# Fitting a minibinder to a creatininase family protein

The target is a bacterial creatininase family protein, and the sequence used here may be just one domain of it. Its binding site combines a largely hydrophobic helical face, a beta strand and nearby loops.

Target sequence: MKTFFRASVPVMLSYVLVVIQVGAQESPAKDMMTFPRPIEALDNVWIEELTMLEVRDALKDGKTTALILTGGIEENGPYLTTGKHNHVLAVMGDAIARRLGNALVAPIVTIEPGNPERAGHQVVSASHGETFQAVLRDMSTSLKAQGFKDIFLIGDSGGTSGGWRPSQKSYPRPGSARASSLPTSQSTTTR

Starting minibinder: MDKYDLLYYSLFDGEREKLDGKFTEEQFEELIDIIADMIENRDDGFVSLEDIKEAAEEILEND

Here is the predicted structure of the unmutated complex.
Amino acid sequence: MKTFFRASVPVMLSYVLVVIQVGAQESPAKDMMTFPRPIEALDNVWIEELTMLEVRDALKDGKTTALILTGGIEENGPYLTTGKHNHVLAVMGDAIARRLGNALVAPIVTIEPGNPERAGHQVVSASHGETFQAVLRDMSTSLKAQGFKDIFLIGDSGGTSGGWRPSQKSYPRPGSARASSLPTSQSTTTR
Amino acid sequence: MDKYDLLYYSLFDGEREKLDGKFTEEQFEELIDIIADMIENRDDGFVSLEDIKEAAEEILEND
Repeated sequence: MKTFFRASVPVMLSYVLVVIQVGAQESPAKDMMTFPRPIEALDNVWIEELTMLEVRDALKDGKTTALILTGGIEENGPYLTTGKHNHVLAVMGDAIARRLGNALVAPIVTIEPGNPERAGHQVVSASHGETFQAVLRDMSTSLKAQGFKDIFLIGDSGGTSGGWRPSQKSYPRPGSARASSLPTSQSTTTR
Repeated sequence: MDKYDLLYYSLFDGEREKLDGKFTEEQFEELIDIIADMIENRDDGFVSLEDIKEAAEEILEND
């Protein structure tokens, strides 16, 4: 009786291994991409929180807009963390994607352009042209290769526009005071 | 701190003149509508945090 128990354990392991190996060899990759989802998808817009099958199905459902959010790690005074822009973008990005209805959110780009060889305002930085822009280009390229059709950037003006500047660009709005209210290009911005 | 407090302080922290209060849920939803409309109508594919701040300031001034 005890001898039968010991012999059964090795046999059970061998049986399980054989079944697993046979199943895995029967066109596993093709079958996985055609599978129905094993569980219902969570109501989530963050790409990094989705399974690959959930991304597939979101794209098939017309969620072909991707939001790239650019934040940073920089000085924000004595009361806020250096990552506050990332926190703002997490709140805003989630809400904006849901309001659009056709969008998912890429992982936040939590570094920003600066001088990585000098201590300064940015605690964590990347060179603007060689690194930061290349990361954004590659993120956009890979998202398009996956099936996203429209890529939008939301972020710090210093991170994506080549630096911050006074608000001289305004959107045409009925009765907008922006065309007349921000004449000074040298407006002081807070640091 | 809740998300409305965090958003308020994060957008206006560098302006030491009091920004009284915080976003209400209705103001937050209005802000989101404005930003979503910018995304839908823009052909340059970019919305800045400064654009968001300006929209938020206009919402607060109308209260």

All the structures and binding outcomes below come from computation, and none has been measured. Each trial alters the reference, meaning the best design so far. Residues named with numbers up to 63 belong to the binder, and those with higher numbers belong to the target.

## The helical face and the strand beside it

Trial 1. Binder Ser10, in the first helix, lies against target Lys84 and Val88, with a backbone hydrogen bond to Lys84. What does methionine in place of Ser10 do?

Prediction: The variant is expected to bind about as well, so the reference stays. Methionine keeps those contacts and reaches His87, to no apparent benefit.

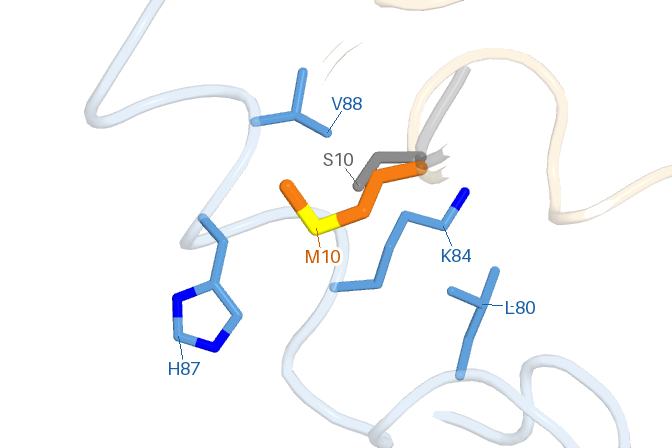
Methionine (new, orange) in place of Ser10 (old, gray), with target Leu80, Lys84, His87 and Val88 in blue. Each close-up shows one of several predicted models, with close polar atoms joined by dashes; only those that persist from model to model count as bonds in the text.

Trial 2. Loop residue Arg42 only grazes target Phe152. How does lysine in place of Arg42 fare?

Prediction: Expected binding is essentially unchanged, and arginine stays. Lysine finds no lasting contact, which suggests that this side chain matters little here.

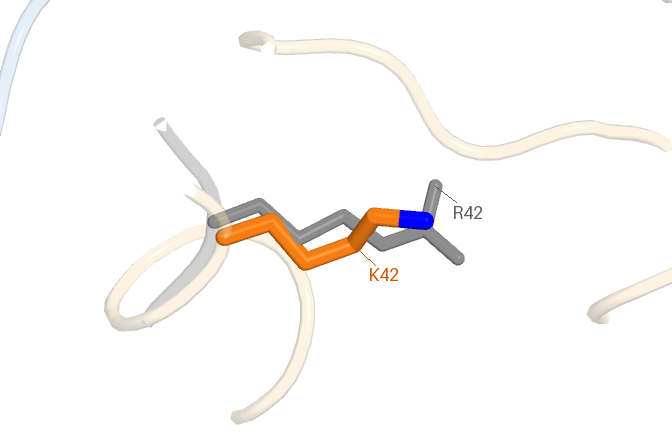
Lysine in place of Arg42, with no target residue near enough to draw.

Trial 3. Leu7 touches target Val88 and Met92, Ile35 meets Ile96, Phe46 rests on Leu153 and Ser157, and Ser48 brushes Gly155 and Ser157. What about isoleucine in place of Leu7, phenylalanine in place of Ile35, leucine in place of Phe46 and asparagine in place of Ser48?

Prediction: This is expected to be a far weaker binder. Ile7 adds Val91, Phe35 adds Met92 and Ile154, and Leu46 trades Ser157 for Trp164. The binder shifts, however, and Leu49 loses its backbone hydrogen bond to Gly155, which may outweigh the extra packing.

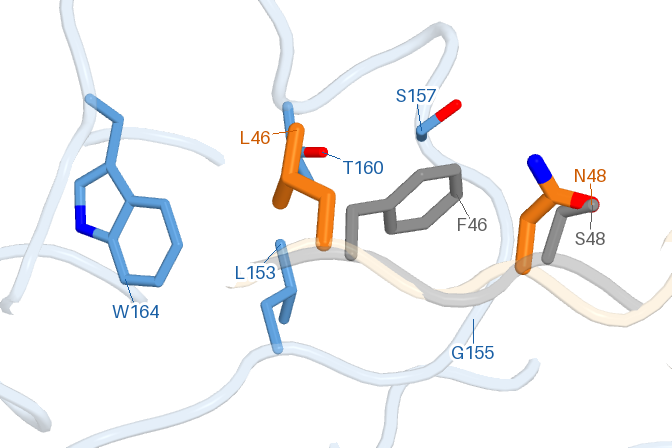
Leucine in place of Phe46 and asparagine in place of Ser48, near target Leu153, Gly155, Ser157 and Trp164.

Trial 4. Leu7 sits on target Val88 and Met92, Glu15 has no steady partner, Ile32 touches Met92, Ala95, Ile96 and Arg99, and Glu40 meets Leu100. What follows from phenylalanine in place of Leu7, lysine in place of Glu15 and tyrosine in place of both Ile32 and Glu40?

Prediction: A much weaker binder is expected. Phe7 gains Val91 and Tyr40 hydrogen-bonds to Asn102, but Tyr32 loses Ile96, and Phe28 leaves Val91 and Ala95. The added rings may be too bulky for the helices to sit together as before.

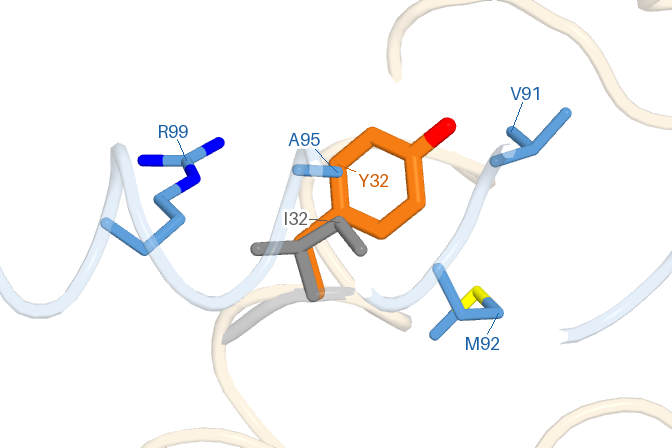
Tyrosine in place of Ile32, beside target Val91, Met92, Ala95 and Arg99.

Trial 5. Asp5 makes no steady contact, Ser10 touches target Lys84 and Val88, Ile32 sits among Met92, Ala95, Ile96 and Arg99, and Ala36 meets Arg99 and Leu100. What about serine in place of Asp5, methionine in place of Ser10 and valine in place of both Ile32 and Ala36?

Prediction: The design is expected to be a stronger binder and becomes the reference, carrying all four replacements forward. Met10 touches Lys84 and His87, Val32 gives up Met92, and Val36 gains Ile96. As the binder resettles, Tyr9 hydrogen-bonds to the backbone of Tyr79 and Glu29 forms a salt bridge with Arg99. Redistributing bulk along the second helix may improve the fit, though this trial isolates no single replacement.

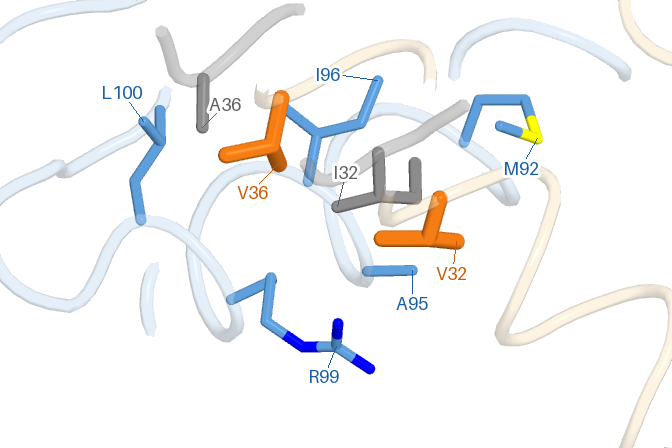
Valine in place of both Ile32 and Ala36, against target Met92, Ala95, Ile96, Arg99 and Leu100.

## The charged rim and the strand pairing

Trial 6. Loop residue Asp44 lightly touches target Arg165 and Arg178. Does alanine in place of Asp44 matter?

Prediction: Little change in binding is expected, and the reference stands. Alanine skims Ser170 and Tyr171 instead, so the aspartate's charge probably contributes little.

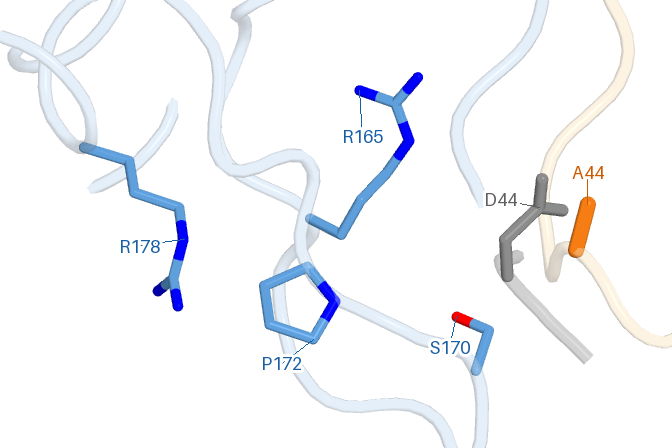
Alanine in place of Asp44, near target Arg165, Ser170, Pro172 and Arg178.

Trial 7. Asp13 touches target Leu80 and forms salt bridges with Lys84 and Arg191, while Phe28 covers Val91 and Ala95. Arg42 grazes Ser180, and Asp43 grazes Arg173 and Arg178. What comes of phenylalanine in place of Asp13, tryptophan in place of Phe28, tyrosine in place of Arg42 and glutamate in place of Asp43?

Prediction: Together they are expected to make a far weaker binder. Phe13 meets Gly77, Trp28 adds Met92, and Tyr42 finds Phe152 and Tyr171. Both Asp13 salt bridges and the Tyr9 hydrogen bond disappear as the binder moves, a plausible part of the cost.

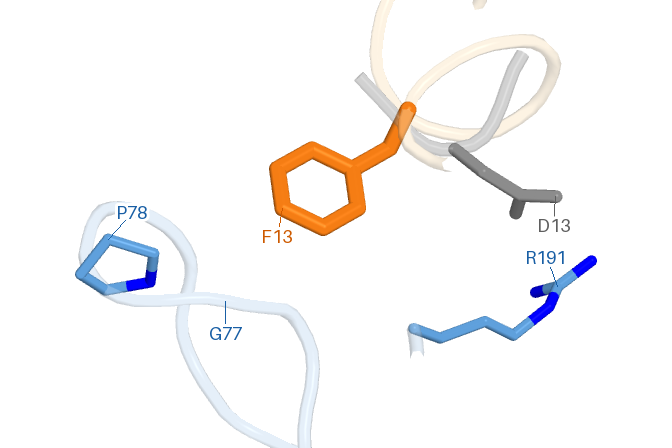
Phenylalanine in place of Asp13, with target Gly77, Pro78 and Arg191.

Trial 8. On the second helix, Asp33 forms a salt bridge with target Arg99. How does glutamate in place of Asp33 compare?

Prediction: The two are expected to bind similarly, so aspartate remains. Glutamate keeps the bridge and also leans on Arg99, suggesting that either acid has enough reach.

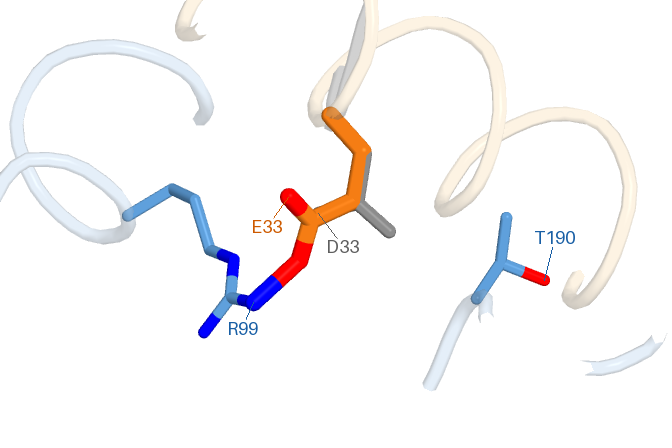
Glutamate in place of Asp33, with target Arg99 and Thr190.

Trial 9. The backbone of Val47 pairs with target Leu153 and Gly155. Leu49 also bonds to the Gly155 backbone and touches His85 and Leu89. Asp44 brushes Arg165 and Arg178, and Glu50 brushes Ser187. What about leucine in place of Asp44, tryptophan in place of Val47, tyrosine in place of Leu49 and valine in place of Glu50?

Prediction: The result is expected to be a much weaker binder. Leu44 meets Phe152, Tyr49 moves to Trp164, and Val50 takes over the backbone bonds of position 47. The strand pairing has slipped out of register, perhaps because the large rings cannot fit the original arrangement.

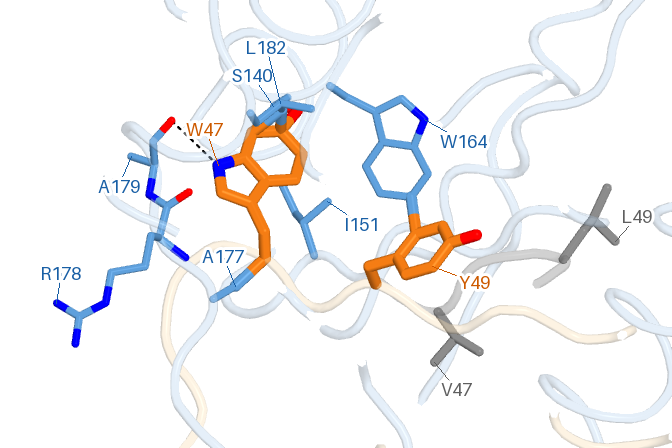
Tyrosine in place of Leu49 and tryptophan in place of Val47, near target Ser140, Ile151, Trp164 and Leu182.

## The first and third helices

Trial 10. Leu11 makes only glancing contact with target Val88. What does glutamate in place of Leu11 do?

Prediction: A weaker binder is expected. Glutamate has no steady partner, and the shifted binder loses the Tyr9 hydrogen bond and the contact of Val32 with Ile96. A charge beside this hydrophobic surface may disturb how the helix sits.

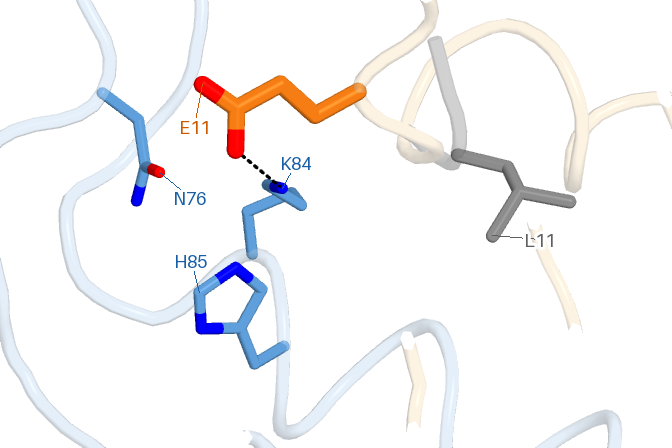
Glutamate in place of Leu11, near target Asn76, Lys84 and His85.

Trial 11. Asp13 contacts target Leu80, Lys84 and Arg191. In the third helix, Ile52 rests on Met92, while Lys53 and Glu54 have no steady partners. What happens with alanine in place of Asp13, arginine in place of Ile52, leucine in place of Lys53 and glutamine in place of Glu54?

Prediction: This variant is expected to be a far weaker binder. Its placement on the target is too uncertain to describe new contacts. Removing a salt-bridging acid and putting a charge into hydrophobic packing are both possible causes.

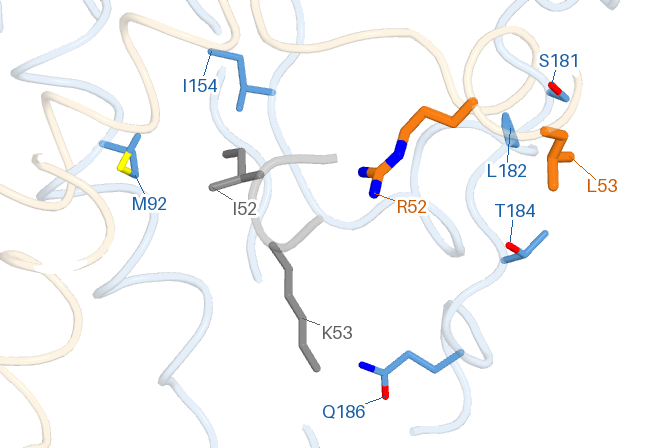
Arginine in place of Ile52 and leucine in place of Lys53, overlaid on the reference's pose near target Met92, Ile154 and Leu182.

Trial 12. Ile52 lies against target Met92. What about asparagine in place of Ile52, on its own?

Prediction: This one replacement is expected to give a much weaker binder. Asparagine hardly reaches Met92, and its polar amide is probably a poor substitute for a hydrocarbon side chain there.

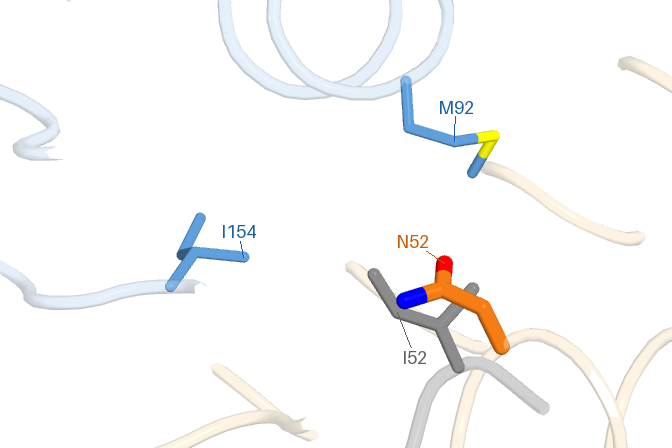
Asparagine in place of Ile52, with target Met92 and Ile154.

Trial 13. Leu49 touches target His85, Leu89 and Gly155, and shares a backbone hydrogen bond with Gly155. How does isoleucine in place of Leu49 fare?

Prediction: Binding is expected to stay about level, and leucine is kept. Isoleucine preserves all these contacts, presumably because it has the same size and hydrophobic character.

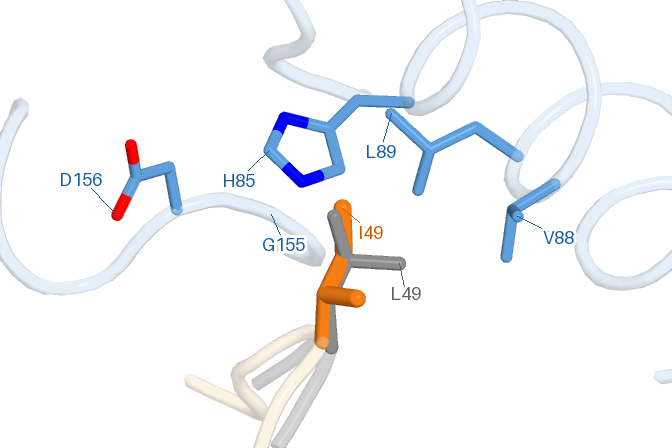
Isoleucine in place of Leu49, among target His85, Val88, Leu89, Gly155 and Asp156.

## The target's Tyr79 loop and helical face

Trial 14. Arg16, at the end of the first helix, has no steady target contact. What does glutamate in place of Arg16 bring?

Prediction: The variant is expected to be a stronger binder and becomes the reference. Glu16 only grazes Tyr79, but the binder shifts so that Glu17 lies against Tyr79 and Leu49 reaches Val88. The salt bridges from Asp13 to Lys84 and from Glu29 to Arg99 are lost. The benefit seems indirect, since the slight contact of Glu16 does not explain it.

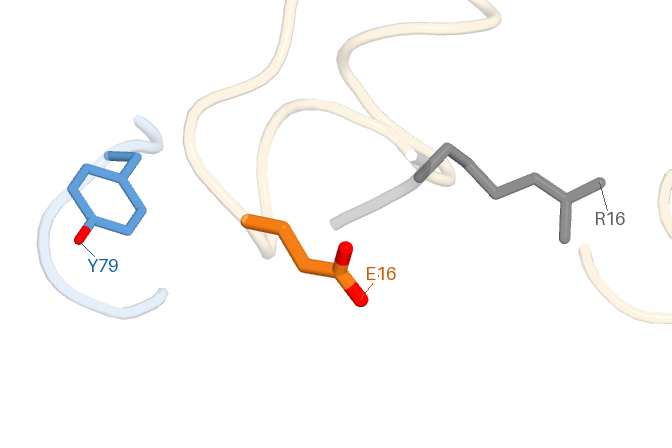
Glutamate in place of Arg16, beside target Tyr79.

Trial 15. Met10 touches target Lys84, His87 and Val88, and Glu15 brushes Tyr79 and Leu80. Val32 and Val36 share Ile96 and Arg99, and reach Ala95 and Leu100 respectively. What about alanine in place of both Met10 and Val36, aspartate in place of Glu15 and isoleucine in place of Val32?

Prediction: A far weaker binder is expected. Ala10 keeps only Lys84, Ala36 keeps only Leu100, Asp15 has no steady partner, and Ile32 adds Met92. Thinner packing at the alanines and crowding at position 32 could each contribute.

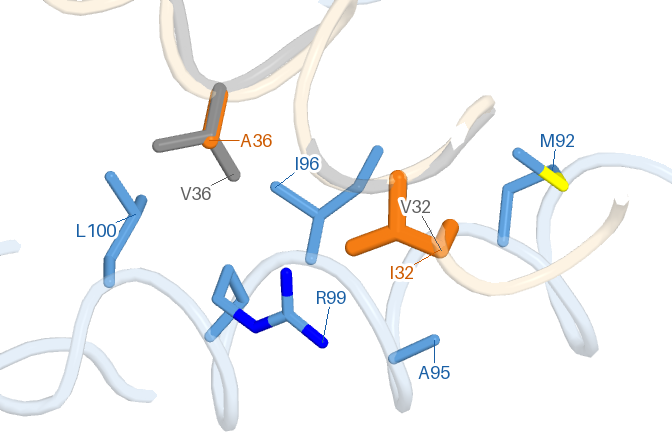
Isoleucine in place of Val32 and alanine in place of Val36, against target Met92, Ala95, Ile96, Arg99 and Leu100.

Trial 16. Gly14 just reaches target Tyr79 and Leu80. What is the effect of leucine in place of Gly14?

Prediction: The design is expected to be a weaker binder. Leucine presses against both residues, but Tyr9 and Glu17 lose their hold on the same loop. The new side chain seems to displace more useful contacts than it supplies.

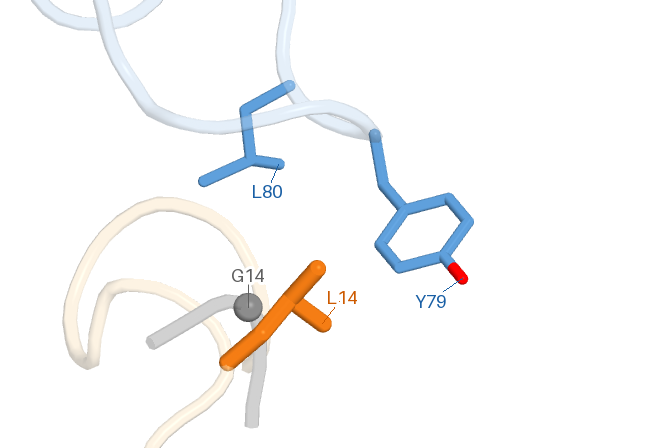
Leucine in place of Gly14, beside target Tyr79 and Leu80.

Trial 17. Val32 sits among target Ala95, Ile96 and Arg99. What does isoleucine in place of Val32 do alone?

Prediction: It is expected to make a much weaker binder, so valine stays. Isoleucine keeps those partners and adds Met92, but the binder shifts: Tyr9 loses its hydrogen bond, Glu17 leaves Tyr79, and Leu49 leaves Val88. One extra carbon may act as a wedge that disturbs distant contacts.

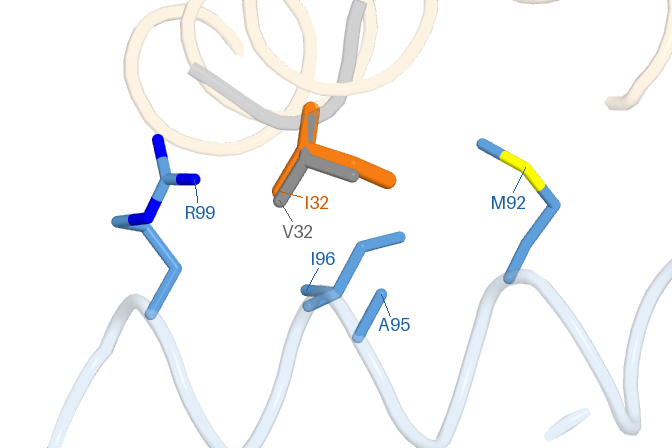
Isoleucine in place of Val32, with target Met92, Ala95, Ile96 and Arg99.

## The whole interface

The best design is the reference from trial 14, which is expected to be a far stronger binder than the start. It carries serine in place of Asp5, methionine in place of Ser10, glutamate in place of Arg16 and valine in place of both Ile32 and Ala36. Its interface is predicted with confidence.

Final sequence: MDKYSLLYYMLFDGEEEKLDGKFTEEQFEELVDIIVDMIENRDDGFVSLEDIKEAAEEILEND

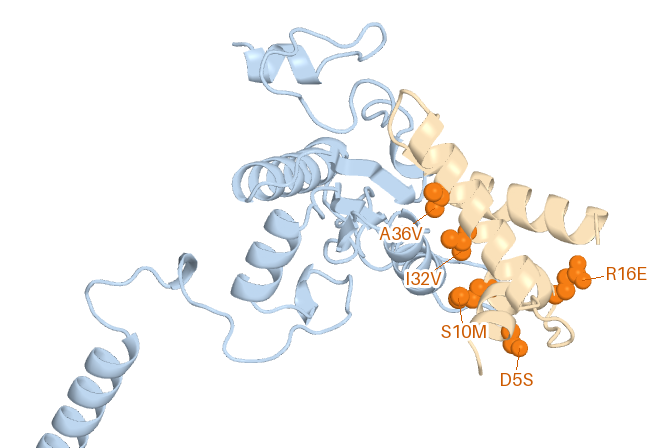
The final complex, with the target in pale blue, the binder in pale orange and side chains that differ from the start as orange spheres.

The predictions favor closely fitted hydrophobic side chains against the target's helical face, supplied by Leu7, Met10, Leu11, Phe28, Leu31, Val32, Ile35, Val36 and Ile52. The clearest preferences are valine over isoleucine at 32, isoleucine over asparagine at 52 and leucine over glutamate at 11. Gly45, Val47 and Leu49 provide backbone pairing with target Leu153 and Gly155, and position 49 accepts isoleucine too.

At the rim, the predictions allow either acid at 33 opposite target Arg99. They favor glutamate over arginine at 16 and glycine over leucine at 14, with Tyr9 and Glu17 holding the target's Tyr79 loop. They argue against polar side chains in the hydrophobic patch and against bulk that adds a local contact while unseating the rest of the binder.